Q: The target is a DUF1659 domain-containing protein from Bacillaceae.

Target sequence: MAQGMLKDTQMRLVFETGLNEKGEPVYKGKSFNNVKKDATIDQIYQAALAISGLCSYPLNAVERNDSLDVIA

Starting nanobody, numbered sequentially along its chain: QVQLVESGGGVVQPGRSLRLSCAASGFTDSIVYTGWYRQAPGKQRELVARIISRGGTPNYADSVKGRFTISRDNSKNTMYLQMNSLKPEDTAVYYCAAFVRISDNYMRIHWGQGTQVTVSS

The predicted pose of the binder on its target:
């Protein structure tokens, strides 16, 4: 049975930065590594909200990405 | 799934008032933050007002401070935007928006269908 051991946690903030030639939203992501392993998506969102207050672009999404080592 | 339905838009003369409503239904416990955005033709959507679901201090765009007030009625899962002293520059489609927890690893904005506000003669 394979098990996953948490190696790293990254948070990614996605901002809406404009419209493309077809009028569809364009997005830009910013990533932050070394996020605490016990951080919840709610805590990450509150940090993202504070960061977005310093930025002119609306926040579109917040992601938590975990890298796992697979141990058989 | 969260559903957001706006109402209260219309055509008014400058200096008049309108009150927008946003009724939320579905998985409303997954809503974290709510707000109003607006989009004029050919422009990017911009924040108008935001309030934290658990009763934080409202946040307003500079262009509407002192004229617009966001509020909510938790018993009805409804958010309101009171718009006073309306100007032609306020003409836009107004969107209710919510940040929704999709999973323990993902949150994203969810938009209503929008309601048109036109301030002009």

All structures and binding outcomes here are computed predictions, not measurements.

Does the nanobody variant R108->F outperform the starting design?

A: No, it is predicted to bind far worse. R108, in the binder's CDR3 loop, rests against A61 on a target strand. With phenylalanine there, no reliable binding pose emerges, a larger effect than that contact alone explains.

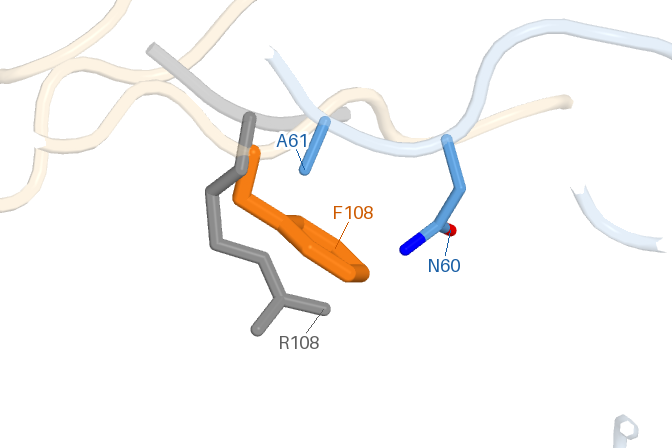
R108->F is shown near target N60 and A61, with the old side chain gray, the new one orange and target residues blue. Only one of the repeated predictions is pictured each time, with dashes for its possible hydrogen bonds; some don't hold up in repeat predictions, and the text doesn't count them.

Q: Does Y106->H/R108->F leave binding intact?

A: No, it severely impairs predicted binding. Binder Y106 lies against target A61 and E63, and R108 also meets A61. The variant cannot be placed with confidence. Since R108->F is very harmful alone, the histidine's own effect is unclear.

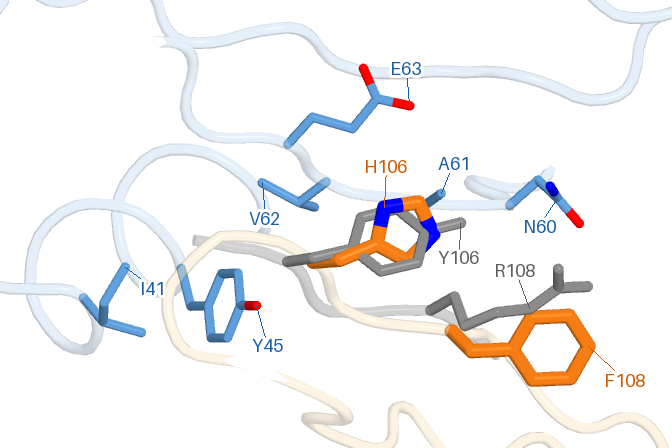
Y106->H/R108->F is shown with target residues including A61, V62 and E63.

Q: Should D104->W go into affinity maturation?

A: It is optional, as predicted binding seems unaffected. D104 in CDR3 only grazes target I41. Tryptophan instead leans on target R64, and binder N105 gains a hydrogen bond to the R64 backbone. These contacts bring no clear benefit, so the starting design stays.

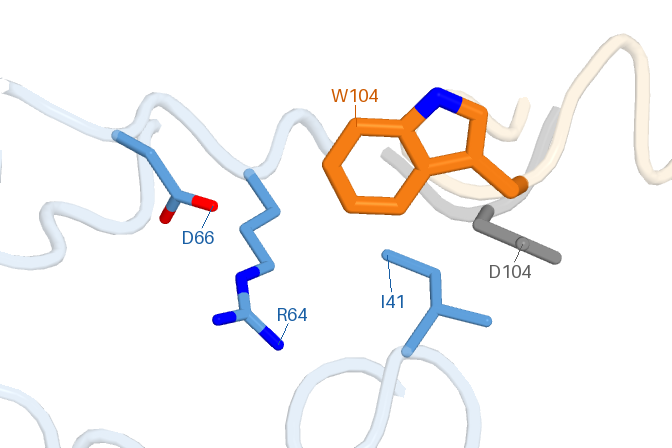
D104->W is shown with target I41, R64 and D66.

Q: Does S103->Y/D104->V hold the target more firmly?

A: No, less firmly, according to the prediction. Both original CDR3 residues merely brush target I41, yet the variant has no dependable pose. The contacts do not explain this, though replacing two small polar residues might change the loop's shape.

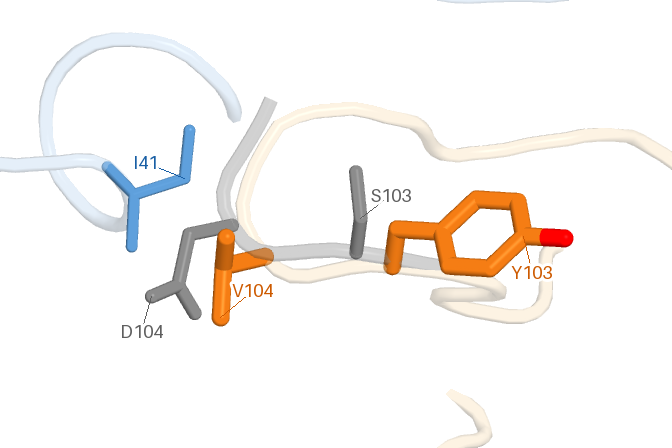
S103->Y/D104->V is shown beside target I41.

Q: Does T28->I improve affinity?

A: No, predicted affinity is about steady. Neither threonine nor isoleucine at this CDR1 position keeps a consistent contact with the target, which probably explains the indifference. The edit is not kept.

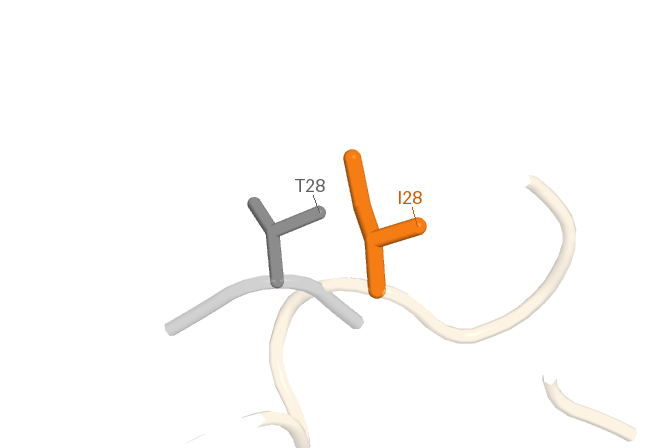
T28->I is shown with no target residue close enough to be drawn.

Q: Is V32->N/N105->D likely to reinforce the interaction?

A: No, it is expected to undermine it badly. V32 in CDR1 touches Y45 on a target helix, while N105 in CDR3 lies against target R64 and pairs with its backbone. The variant has no trustworthy pose. A polar amide may suit the Y45 ring poorly, and the new negative charge may also hurt, but the effects are not separated.

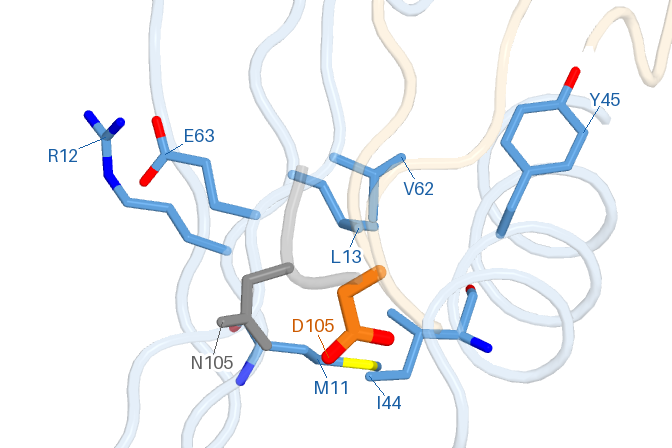
N105->D is shown with the variant laid onto the earlier design's pose, with target residues including Y45, V62 and E63.

Q: Does Y33->I/R101->W/N105->Y/M107->I outperform the best design so far?

A: No, its predicted binding falls far short, and its placement is uncertain. In the starting design, binder Y33 and M107 both meet target Y45, and M107 also touches I41. Binder R101 forms a salt bridge with target D42, which tryptophan cannot make, and N105 and M107 bond to the target strand's backbone. No single edit can be blamed.

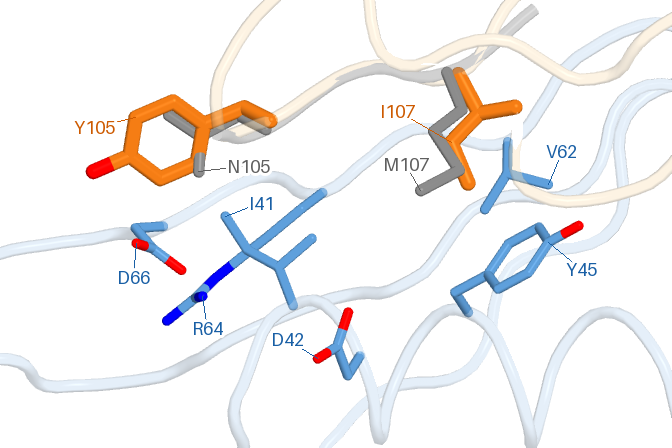
N105->Y and M107->I are shown with target I41, D42, Y45, V62, R64 and D66.

Q: Does V32->L leave binding intact?

A: Yes, and it greatly improves predicted binding. Leucine sits against target Y45 as valine does, but its longer hydrophobic side chain may fit the ring better. Elsewhere, binder R50 gains a hydrogen bond to target S52 and binder M107 settles against V62, while binder F99 loses contact with N60. This becomes the best design so far.

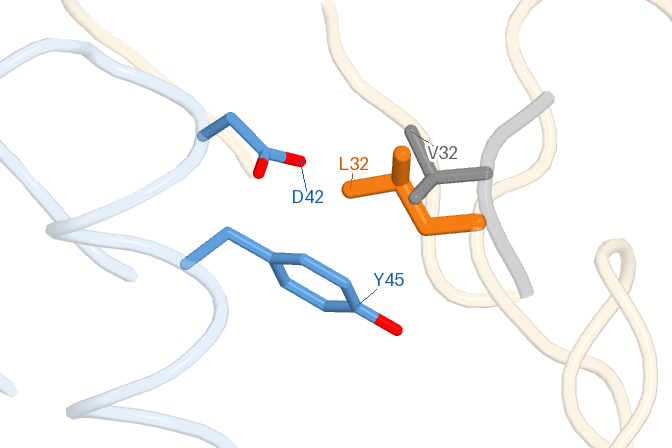
V32->L is shown with target D42 and Y45.

Q: Should M107->I be added to that design?

A: No, it seems to weaken predicted binding sharply. Binder M107 nestles among target I41, Y45 and V62, bridging helix and strand, and makes a backbone hydrogen bond with V62. Isoleucine yields no reliable pose. It is also hydrophobic, so the site probably needs methionine's flexible, unbranched shape.

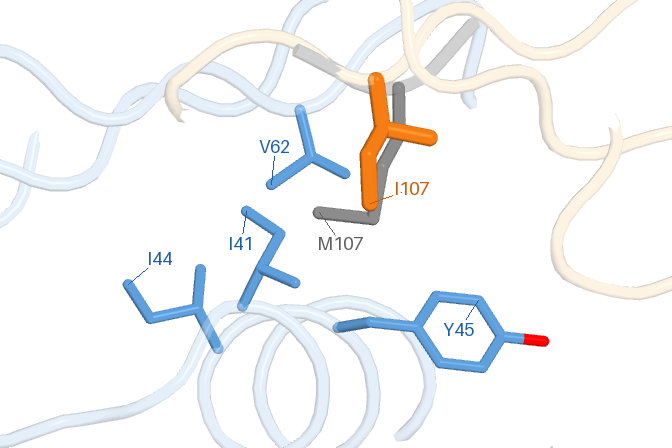
M107->I is shown with target I41, I44, Y45 and V62.

Q: Does Y33->K/R50->Y/F99->A/Y106->I leave the target more firmly bound?

A: No, far less firmly in the prediction, with no convincing pose. Beforehand, binder Y33 covers target Y45 and L49, and R50 touches L49 and bonds to S52. Binder F99 contacts target L59, A61 and V62, and Y106 meets A61 and E63. Removing these aromatic rings plausibly strips away much of the packing, though each edit's share is unknown.

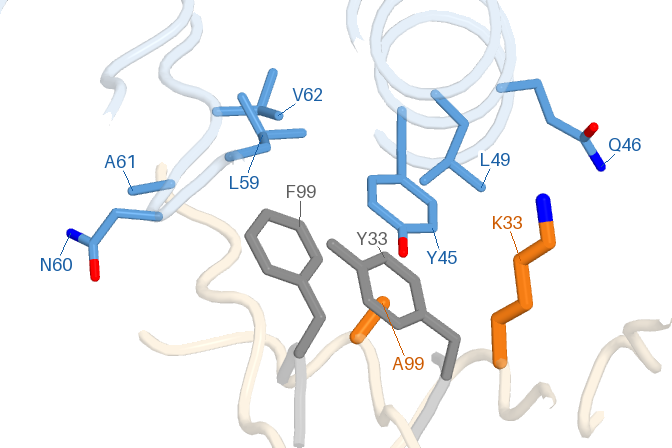
Y33->K and F99->A are shown with target residues including Y45, L49, L59, A61 and V62.

Q: Does I52->Y/N105->Y improve affinity?

A: Yes, predicted affinity improves. Y52 in CDR2 keeps isoleucine's contact with target L49. Binder Y105 retains the R64 contacts and reaches target D66, touching it and forming a hydrogen bond. Binder R54 gains a salt bridge with target D42, while R50 loses its bond to S52. Either edit could be responsible, and both carry forward into the best design so far.

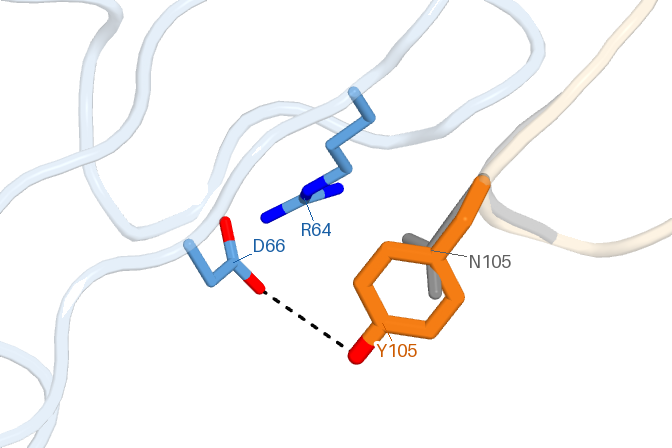
N105->Y is shown with target R64 and D66.

Q: Is F99->W likely to reinforce the interaction?

A: No, it is expected to weaken it greatly. F99 in CDR3 fits against target Y45, L59, A61 and V62, and tryptophan trades V62 for N60. Binder framework residues Q44 and R45 lose their hydrogen bond and salt bridge to target E16, and binder Y52 leaves L49. The larger ring may wedge the surfaces apart.

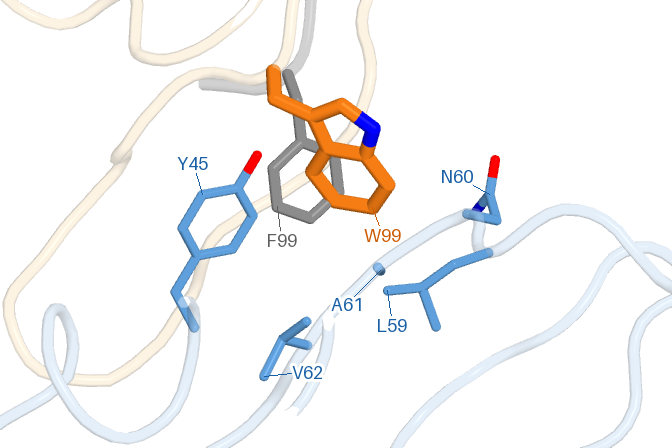
F99->W is shown with target Y45, L59, N60, A61 and V62.

Q: Does Y52->L/R54->Q/S103->L/Y105->R outperform the best design so far?

A: No, it is predicted to underperform. Binder L52 still touches target L49, but Q54 loses the D42 salt bridge and L103 loses the faint contact with I41. Binder R105 keeps only the backbone bond to R64. These losses apparently outweigh a new contact between binder Q44 and target T17 and the return of R50's bond to S52.

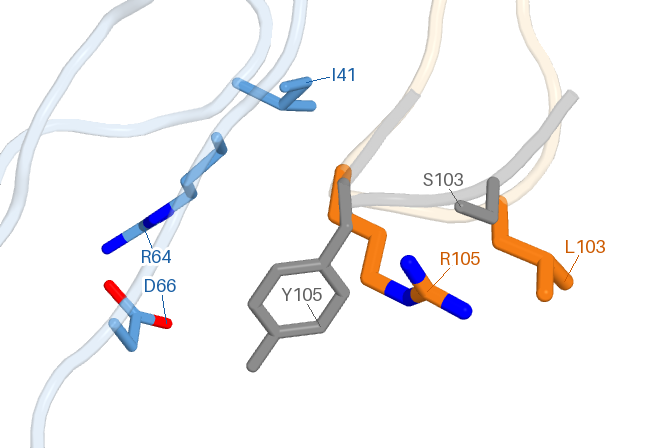
S103->L and Y105->R are shown with target I41, R64 and D66.

Q: Does L32->I/Y33->L/Y105->P/Y106->R leave binding intact?

A: No, modelled binding is severely impaired, and no pose is dependable. The edits alter both CDR1 residues on target Y45 and remove the CDR3 rings that meet target A61, E63, R64 and D66. Proline also lacks a backbone amide hydrogen and could disturb strand pairing, although its effect is not isolated.

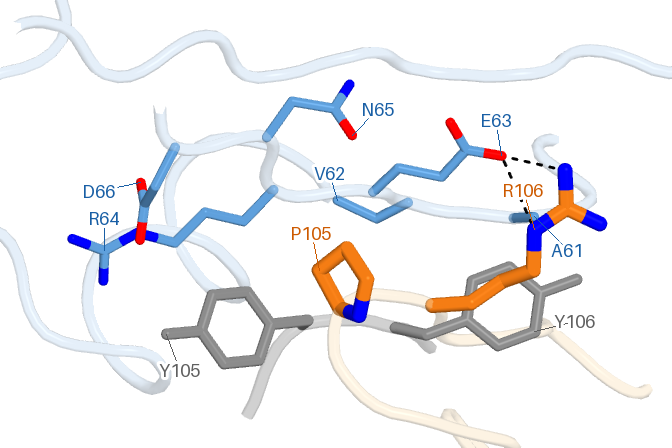
Y105->P and Y106->R are shown with the target stretch from A61 to D66.

Q: Should Y105->D go into affinity maturation?

A: No, it seems to reduce predicted binding. Aspartate keeps the backbone bond and packing with target R64 but loses tyrosine's contacts with D66. Beyond that loss, its negative charge may be unwelcome near the acidic D66.

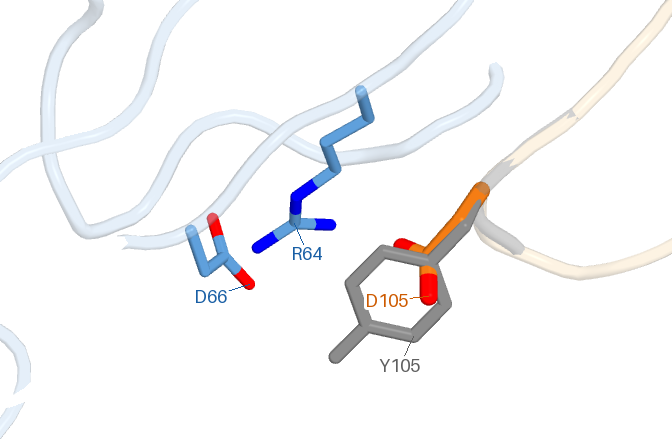
Y105->D is shown with target R64 and D66.

Q: Does Y52->E/R54->K/Y105->S/I109->M hold the target more firmly?

A: Yes, more firmly, as computed. Binder E52 stays against target L49 and adds hydrogen bonds to Y45 and Q46. Binder K54 gives up the D42 salt bridge and just skims Q46, S105 keeps R64 but loses D66, and M109 preserves the packing and backbone bond with N60.

Elsewhere, binder Q44 gains target T17, R50 regains S52, and Y106 loses A61. The glutamate's new bonds may help offset the losses, but no edit is tested alone. All four are kept.

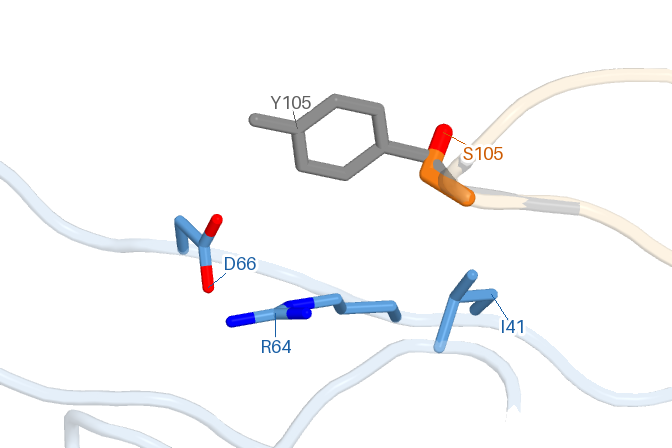
Y105->S is shown with target I41, R64 and D66.

Q: Does Y106->W/M109->Y improve affinity?

A: No, predicted affinity drops steeply. Binder Y106 rests on target E63, while M109 lies against N60 and bonds to its backbone. The variant cannot be placed reliably. Bulkier rings may crowd the paired strands, but either edit could be the cause.

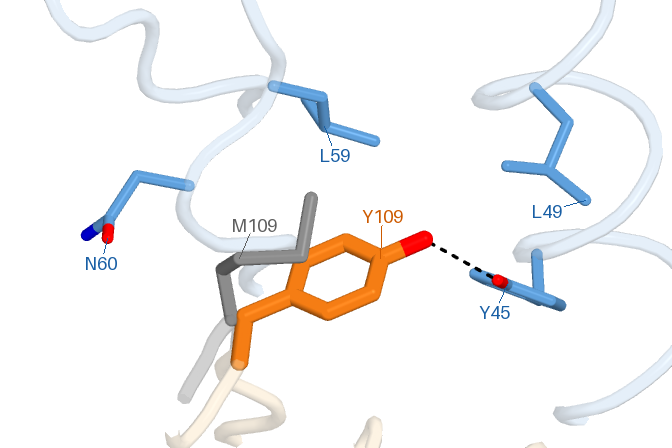
M109->Y is shown with target Y45, L49, L59 and N60.

Q: Which design ranks best overall?

A: The one carrying V32->L/I52->E/R54->K/N105->S/I109->M relative to the start. It is predicted to bind far better than the starting design, with a confidently modelled interface.

Its sequence is: QVQLVESGGGVVQPGRSLRLSCAASGFTDSILYTGWYRQAPGKQRELVARIESKGGTPNYADSVKGRFTISRDNSKNTMYLQMNSLKPEDTAVYYCAAFVRISDSYMRMHWGQGTQVTVSS

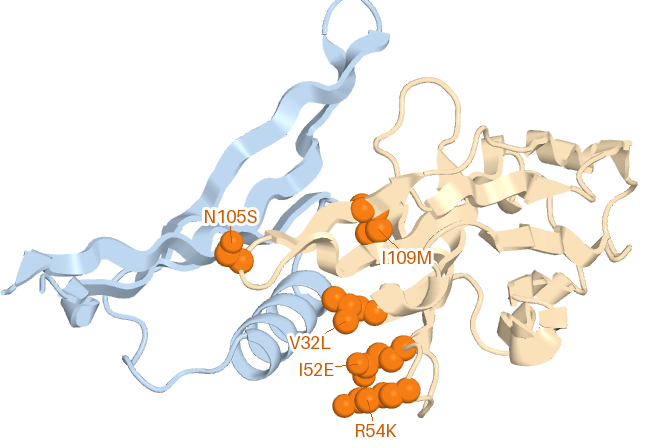
The whole final complex is shown with the target pale blue, the binder pale orange and side chains that differ from the start as orange spheres.

Q: What does this target want from a binder?

A: The predictions favor a CDR3 that pairs with the target strand, with binder positions 105, 107 and 109 making backbone hydrogen bonds to R64, V62 and N60. They also favor close packing around target Y45 by binder L32, Y33, F99 and M107. Single edits give the clearest evidence that shape matters there: leucine over valine at 32, phenylalanine over tryptophan at 99, and methionine over isoleucine at 107.

Around that core, the favored design has polar partners: binder E52 for target Y45 and Q46, R50 for S52, R101 for D42, and framework Q44 and R45 for E16. Their individual contributions are not isolated. Binder position 105 accepts tyrosine or serine in improved variants, while T28->I and D104->W make little difference.

The predictions argue against aspartate at 105 and phenylalanine at 108. Less certainly, because the edits come in groups, they also disfavor proline at 105, tyrosine at 109, and replacing binder Y33 or Y106.